Biochemist: The target is a thioredoxin family protein from Culicoidibacter larvae: MKNKIVIITNKLPIIILIRSIRRSKIMQTFNEQDAKDYISEHERVVIYVTTPFCGVCQSVKPLIGILAEAMEDVRFGEINLNLTPDLAKRYQISGAPTLLQFTYGELVQRVENFQNITQLYTTLERGFLK

The starting nanobody, numbered sequentially rather than by an antibody scheme, is: QVQLVESGGGLVQAGGSLRLSCAVSGRIGSIATMGWFRQAPGKEREFVATIGWRSGSTLYADSVKGRFTISRDTAKNMVFLQMNSLKIEDTALYYCAVDVIIPPGGRLDEEFVDYWGQGTQVTVSS

Here is the predicted structure of the unmutated complex.
């Protein structure tokens, strides 16, 4: 029962995503300078914005981990909004959770709606096609 | 971690030309956006020009558009500002600036510049 929760979908990655979360390493948390460097050095980056003691952030984090495993050409990382004031001000981040999606160091979009993983996957995939 | 050294400033007559250079050293793999700011005596520092390090895309302040050209040489880690048709009001201390990521809108914002040079003086005489 450990590694198969089958979610019926037209997208096979969901089943693979659930299995991968049991084998994946934890998404790296960056300080502000390292986050900036990461954003500038890679083609496709997604930054998960959190705050301490955010219940919604904790509920969403497993979904982000699943996406990180499914989207192998995308670099995922995490920041603490309270410790990244430059990024918060620059991108006008009012709260957490938020995803920041970058292509070659340029912000493509902000995602603030985390209803389900299929919607998140589709949203990010469409953002990288632009 | 990034150091910026400007050069090429000096005294020039109105209508003349001058080329500023900015040598970049240190952790240059993180650089995404570079540009120039200037500060005239008694005035606030103002934006002059931006260049995207990878894209080569440029933006200019209206006051210098058509007269100044920003360029970069990624092999030599240099940024340049070619200043033509200089005016007395171009007299200022010129600063090289770096943002390690691409600013929203592509234009350097003084508030989010990560690294500044020490500046090079440009003086335009009548």
């Amino acid at each position: 029962m450990k590694n198969k929760i089958v979610i019926i979908t037209n997208k096979l990655p969901i089943i693979i995503l659930i299995r991968s979360i049991r084998r994946s390493k934890i998404m790296q948390t960056f300080n502000e300078q390292d986050a900036k460097d990461y954003i500038s050095e890679h083609e496709r980056v997604v930054i998960y914005v959190t705050t301490p003691f955010c219940g919604v952030c904790q509920s969403v984090k497993p979904l982000i981990g699943i996406l990180a495993e499914a989207m192998e050409d995308v670099r995922f990382g995490e920041i603490n909004l309270n410790l990244t004031p430059d990024l918060a001000k620059r991108y006008q981040i009012s709260g957490a959770p938020t995803l920041l999606q970058f292509t070659y160091g340029e912000l493509v979009q902000r995602v603030e709606n985390f209803q389900n993983i299929t919607q998140l996957y589709t949203t990010l995939e469409r953002g990288f096609l632009k | 971690q990034v150091q910026l050294v400007e050069s090429g400033g000096g005294l020039v007559q109105a209508g003349g030309s001058l080329r500023l250079s900015c040598a970049v050293s240190g952790r240059i793999g993180s650089i995404a956006t570079m540009g120039w700011f200037r500060q005239a005596p008694g005035k606030e520092r103002e934006f002059v020009a931006t260049i995207g390090w990878r894209s080569g895309s440029t933006l200019y302040a209206d006051s210098v558009k058509g007269r100044f050209t920003i360029s970069r040489d990624t092999a030599k880690n240099m940024v340049f500002l070619q200043m033509n048709s200089l005016k007395i009001e171009d007299t200022a201390l010129y600063y090289c600036a770096v943002d390690v990521i691409i600013p929203p809108g592509g234009r350097l914002d003084e508030e989010f510049v990560d690294y500044w040079g020490q500046g090079t003086q440009v003086t335009v005489s009548s």

Structural biologist: Every structure and outcome here is computed, so each verdict reflects a prediction of the interface rather than a measurement.

Biochemist: What do the nanobody swaps R54S in CDR2 and I102L in CDR3 do?

Structural biologist: The pair is predicted to be strongly deleterious. Originally, Arg54 rests against the target's Tyr104, while Ile102 touches its Gly105 and Glu106 and shares a backbone hydrogen bond with that glycine. The mutant cannot be placed reliably, so neither swap can be singled out.

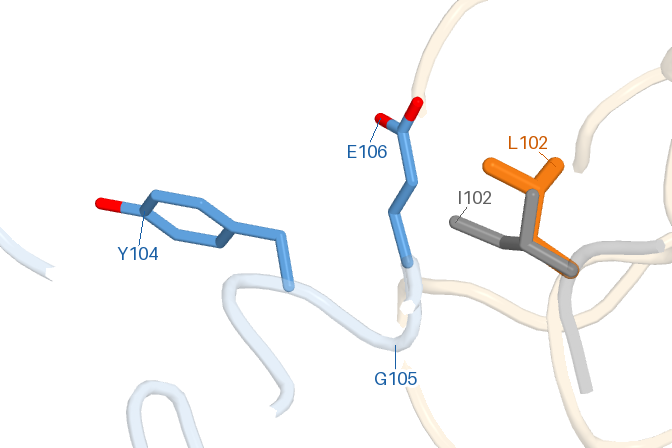
I102L near the target's Tyr104, Gly105 and Glu106, with old side chains in gray, new ones in orange and target residues in blue. The close-ups each come from a single predicted structure, whose polar contacts are dashed; the description keeps to bonds found in a majority of the models.

Biochemist: And R54S with I101L in CDR3 and S30R in CDR1?

Structural biologist: This mutant is predicted to be beneficial and becomes the baseline. Leu101 keeps isoleucine's packing against the target's Lys36, Ile39 and Arg90, though both it and our Pro104 lose Tyr91. Position 30 gives up a hydrogen bond to the target's Ser40, and neither Arg30 nor Ser54 makes a lasting contact. The contacts don't explain the gain, but R54S is tolerable here, casting suspicion on I102L earlier.

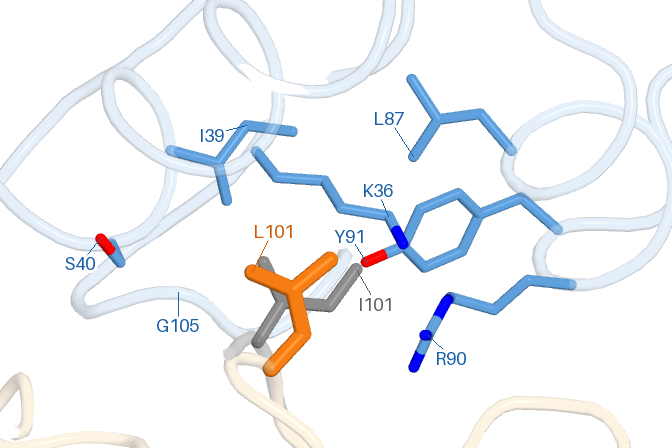
I101L among the target's Lys36, Ile39, Arg90 and Tyr91.

Biochemist: On that baseline, how about I31L in CDR1 with I102Q and E111D in CDR3?

Structural biologist: Together they are predicted to be deleterious. Position 31 moves from the target's Ser40 and Gly105 to Glu106, while position 102 trades Glu106 for a backbone hydrogen bond to Arg90. Our Glu111 forms a salt bridge with the target's Lys89, which Asp111 loses, perhaps because it is one carbon shorter.

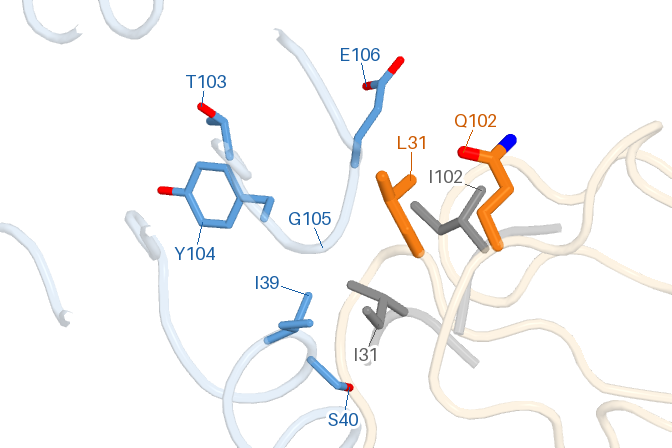
I31L and I102Q near the target's Ser40, Gly105 and Glu106.

Biochemist: What about I102N, P104N and F112L, all in CDR3?

Structural biologist: They are predicted to be severely deleterious, leaving no dependable model of the complex. In the baseline, Ile102 lies against the target's Glu106, Pro104 against Arg90, and Phe112 against Lys89 and Arg90. Losing a rigid proline and a broad aromatic ring could plausibly unsettle the loop.

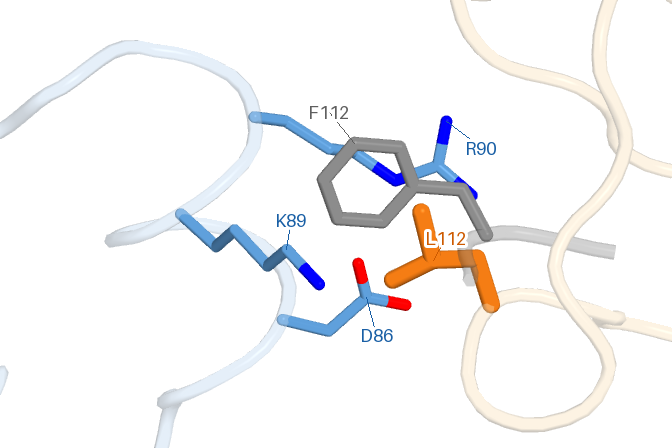
F112L beside the target's Asp86, Lys89 and Arg90.

Biochemist: How do R30W and I31S fare in CDR1?

Structural biologist: That combination is predicted to be beneficial, so both swaps join the baseline. Where Arg30 has no stable partner, Trp30 packs against the target's Glu41 and Tyr104 and bonds backbone to backbone with Ser40. Ser31 keeps isoleucine's contact with Gly105 and replaces its packing on Ser40 with a hydrogen bond. Our Val100 also gains a backbone hydrogen bond to Ser40. A large ring beside a small polar residue seems to suit this patch.

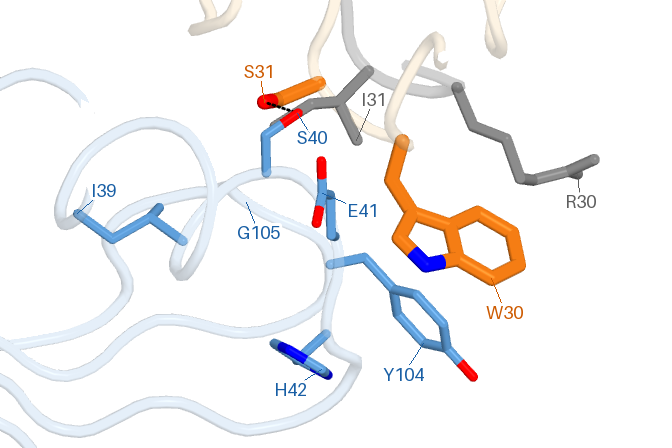
R30W and I31S near the target's Ser40, Glu41, Tyr104 and Gly105.

Biochemist: From there, what happens with I102V and F112D?

Structural biologist: The effect is predicted to be strongly deleterious. Val102 still touches the target's Glu106 and adds a backbone hydrogen bond to Arg90. But Phe112 covers the target's Asp86, Lys89 and Arg90, whereas Asp112 only grazes Lys36 and Arg90. The ring probably suits the long hydrocarbon stretches of lysine and arginine better than a short acid does.

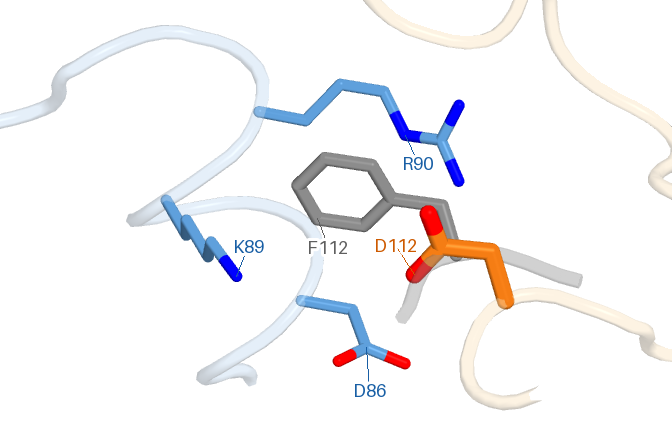
F112D near the target's Asp86, Lys89 and Arg90.

Biochemist: Suppose we combine W30Q with D99L and D114G in CDR3?

Structural biologist: This is predicted to be heavily deleterious, and the nanobody finds no convincing position. The swaps remove the Trp30 ring and two salt bridges, from our Asp99 to the target's Arg90 and from our Asp114 to its Lys36. Any of those losses could contribute.

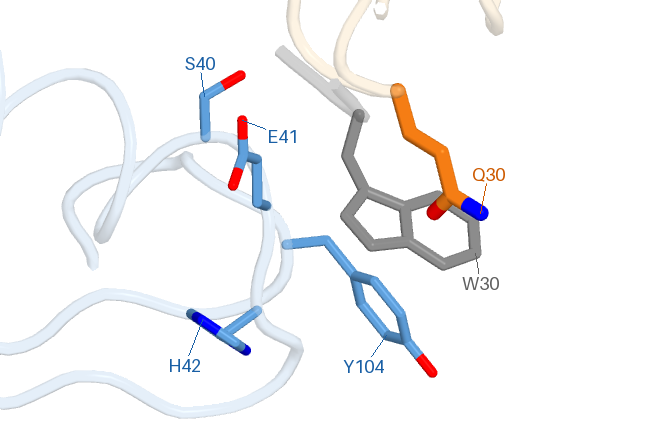
W30Q, with the mutant overlaid on the baseline's pose, near the target's Ser40, Glu41 and Tyr104.

Biochemist: What of S31Y and L101W?

Structural biologist: These are also predicted to be strongly deleterious. Ser31 normally hydrogen-bonds to the target's Ser40, and Leu101 nestles among its Lys36, Ile39, Ser40 and Arg90. Large rings may crowd these sites, though the mutant's placement is too uncertain to show that.

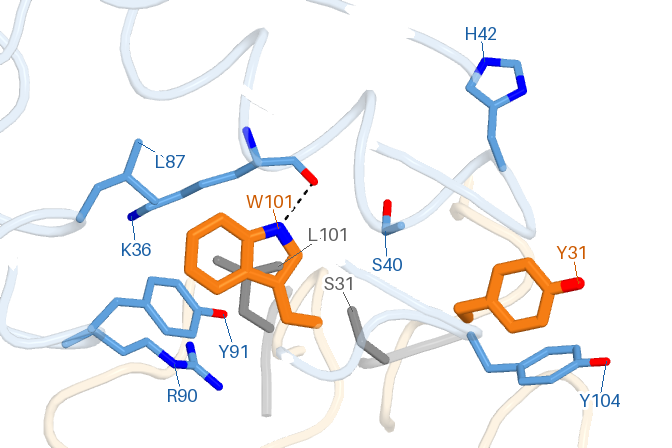
L101W and S31Y near the target's Lys36, Ser40, Arg90 and Tyr104.

Biochemist: And R27E in CDR1 with V100L and E111Y in CDR3?

Structural biologist: The trio is predicted to be deleterious. Arg27 lies against the target's Glu41, so Glu27 brings two negative charges together. Leu100 loses valine's packing on the target's Lys36 and its backbone bond to Ser40, merely brushing the surface. Tyr111 still touches the target's Lys89 but cannot form the salt bridge.

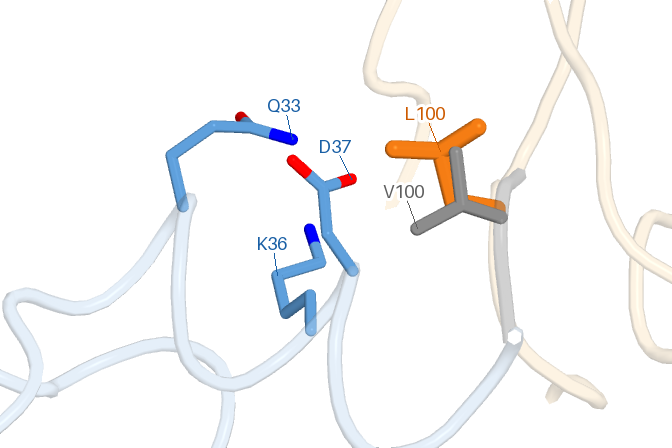
V100L beside the target's Gln33, Lys36 and Asp37.

Biochemist: How does I102D with D114L turn out?

Structural biologist: It is predicted to be severely deleterious. Asp102 gains a backbone hydrogen bond to the target's Arg90 but puts an acid beside its Glu106. Leu114 packs against the target's Gln33 and Lys36, shedding aspartate's unfavorable proximity to Asp86 but also its salt bridge to Lys36. Our Trp30 and Ser31 lose their hydrogen bonds to Ser40 too.

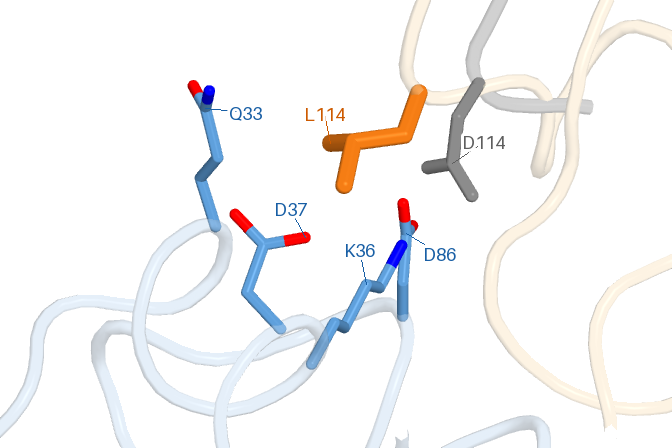
D114L among the target's Gln33, Lys36 and Asp86.

Biochemist: What do W30S, L101I and F112Y give?

Structural biologist: The set is predicted to be strongly deleterious, with no trustworthy pose. Serine removes the ring lying against the target's Glu41 and Tyr104. Isoleucine changes the branching of the side chain beside its Ile39, and tyrosine adds a hydroxyl to the ring covering its Asp86, Lys89 and Arg90.

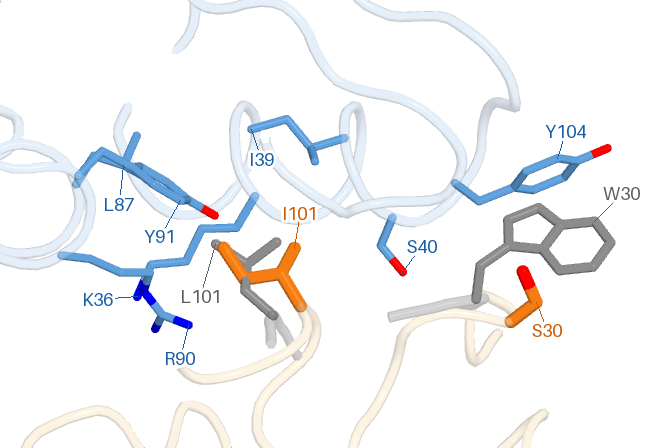
L101I and W30S near the target's Lys36, Ile39, Arg90 and Tyr104.

Biochemist: What about D99T with L101Q?

Structural biologist: Again the change is predicted to be strongly deleterious, and the mutant's position is unresolved. Threonine cannot replace Asp99's salt bridge to the target's Arg90, and glutamine puts a polar amide where Leu101 meets its hydrophobic Ile39. Either could be costly.

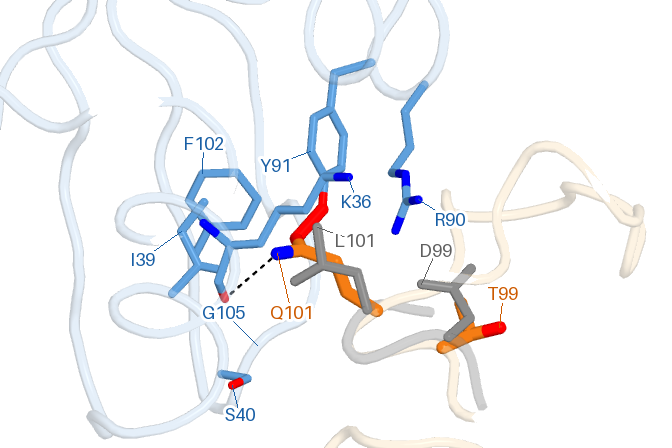
L101Q and D99T near the target's Lys36, Ile39 and Arg90.

Biochemist: And W30S with F112Y, keeping Leu101?

Structural biologist: That pair is predicted to be deleterious, but less so than with L101I added. Ser30 exchanges tryptophan's contacts for a hydrogen bond to the backbone of the target's Tyr104. Tyr112 keeps the target's Asp86 and Lys89 and gains a backbone hydrogen bond to Lys36, but loses Arg90. Since only position 101 separates those two mutants, leucine is favored over isoleucine in this background.

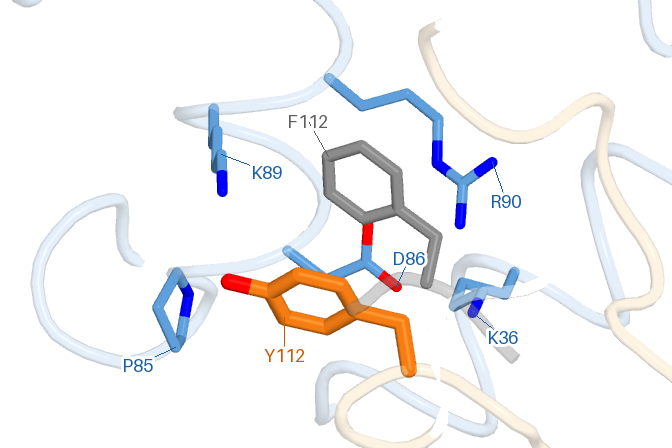
F112Y near the target's Lys36, Asp86, Lys89 and Arg90.

Biochemist: How about W30S with D99F and E111N?

Structural biologist: These swaps are predicted to be strongly deleterious. Ser30 keeps the backbone bond to the target's Ser40 but not the packing on Glu41 and Tyr104. Phe99 and Asn111 find no steady partners, forfeiting the salt bridges to the target's Arg90 and Lys89. The nanobody shifts, suggesting that these contacts jointly hold its orientation.

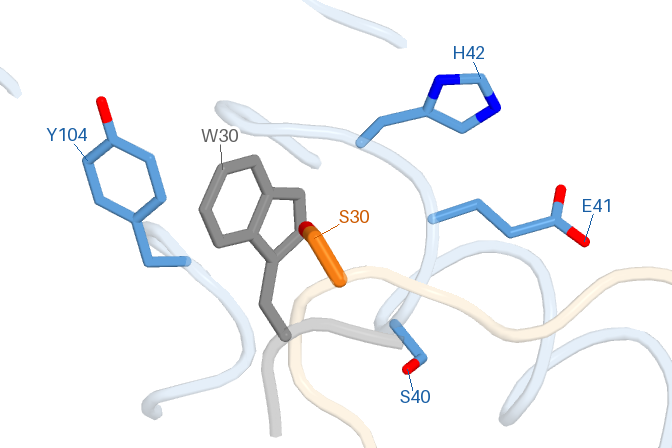
W30S beside the target's Ser40, Glu41 and Tyr104.

Biochemist: What comes of V100Q and F112E?

Structural biologist: The mutant is predicted to be deleterious. Gln100 keeps the backbone bond to the target's Ser40 and trades packing on Lys36 for a hydrogen bond to Asp37. Glu112 forms a salt bridge with the target's Arg90, but gives up the ring's packing and sits near the acidic Asp86. The new polar contacts apparently don't repay those costs.

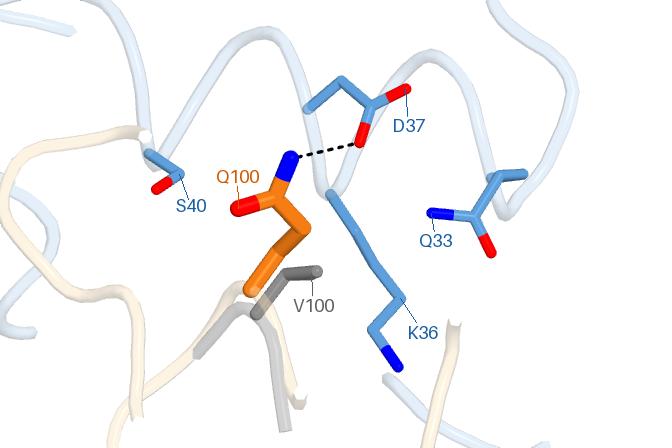
V100Q near the target's Gln33, Lys36, Asp37 and Ser40.

Biochemist: Which design is best overall?

Structural biologist: The baseline carrying S30W, I31S, R54S and I101L relative to the start. It is predicted to be far better than the original, although its interface is modelled with only moderate confidence. Its sequence is: QVQLVESGGGLVQAGGSLRLSCAVSGRIGWSATMGWFRQAPGKEREFVATIGWSSGSTLYADSVKGRFTISRDTAKNMVFLQMNSLKIEDTALYYCAVDVLIPPGGRLDEEFVDYWGQGTQVTVSS

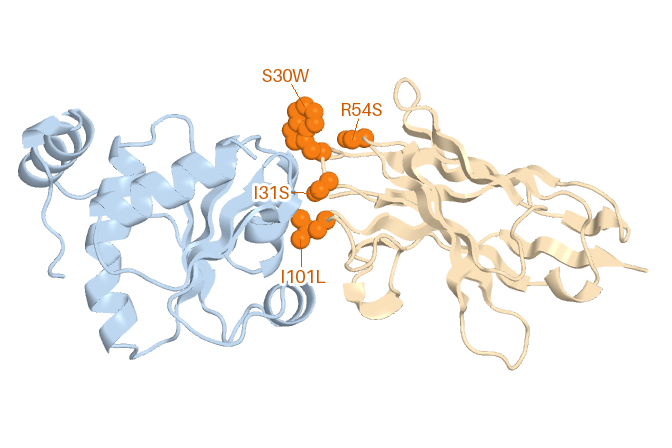
The final complex, with the target pale blue, the nanobody pale orange and side chains that differ from the start as orange spheres.

Biochemist: So what does this target want from a binder?

Structural biologist: The predictions favor nonpolar packing supported by complementary charges, though the swaps come in groups, so most individual preferences are inferences. In CDR1, they favor Trp30 against the target's Glu41 and Tyr104, a small polar Ser31 bonding to its Ser40, and Arg27 beside its Glu41.

In CDR3, they favor Val100 and Leu101 on the target helix bearing Lys36, Ile39 and Ser40, Ile102 against its Glu106, Pro104 against its Arg90, and Phe112 across its Asp86, Lys89 and Arg90. Our acidic Asp99, Glu111 and Asp114 pair with the target's Arg90, Lys89 and Lys36, respectively.

They disfavor removing or shortening those acids, adding acids at binder positions 27, 102 or 112, putting large rings at 31 and 101, and shrinking Trp30. Even conservative replacements of Ile102 or Phe112 appear only in mutants predicted to be deleterious.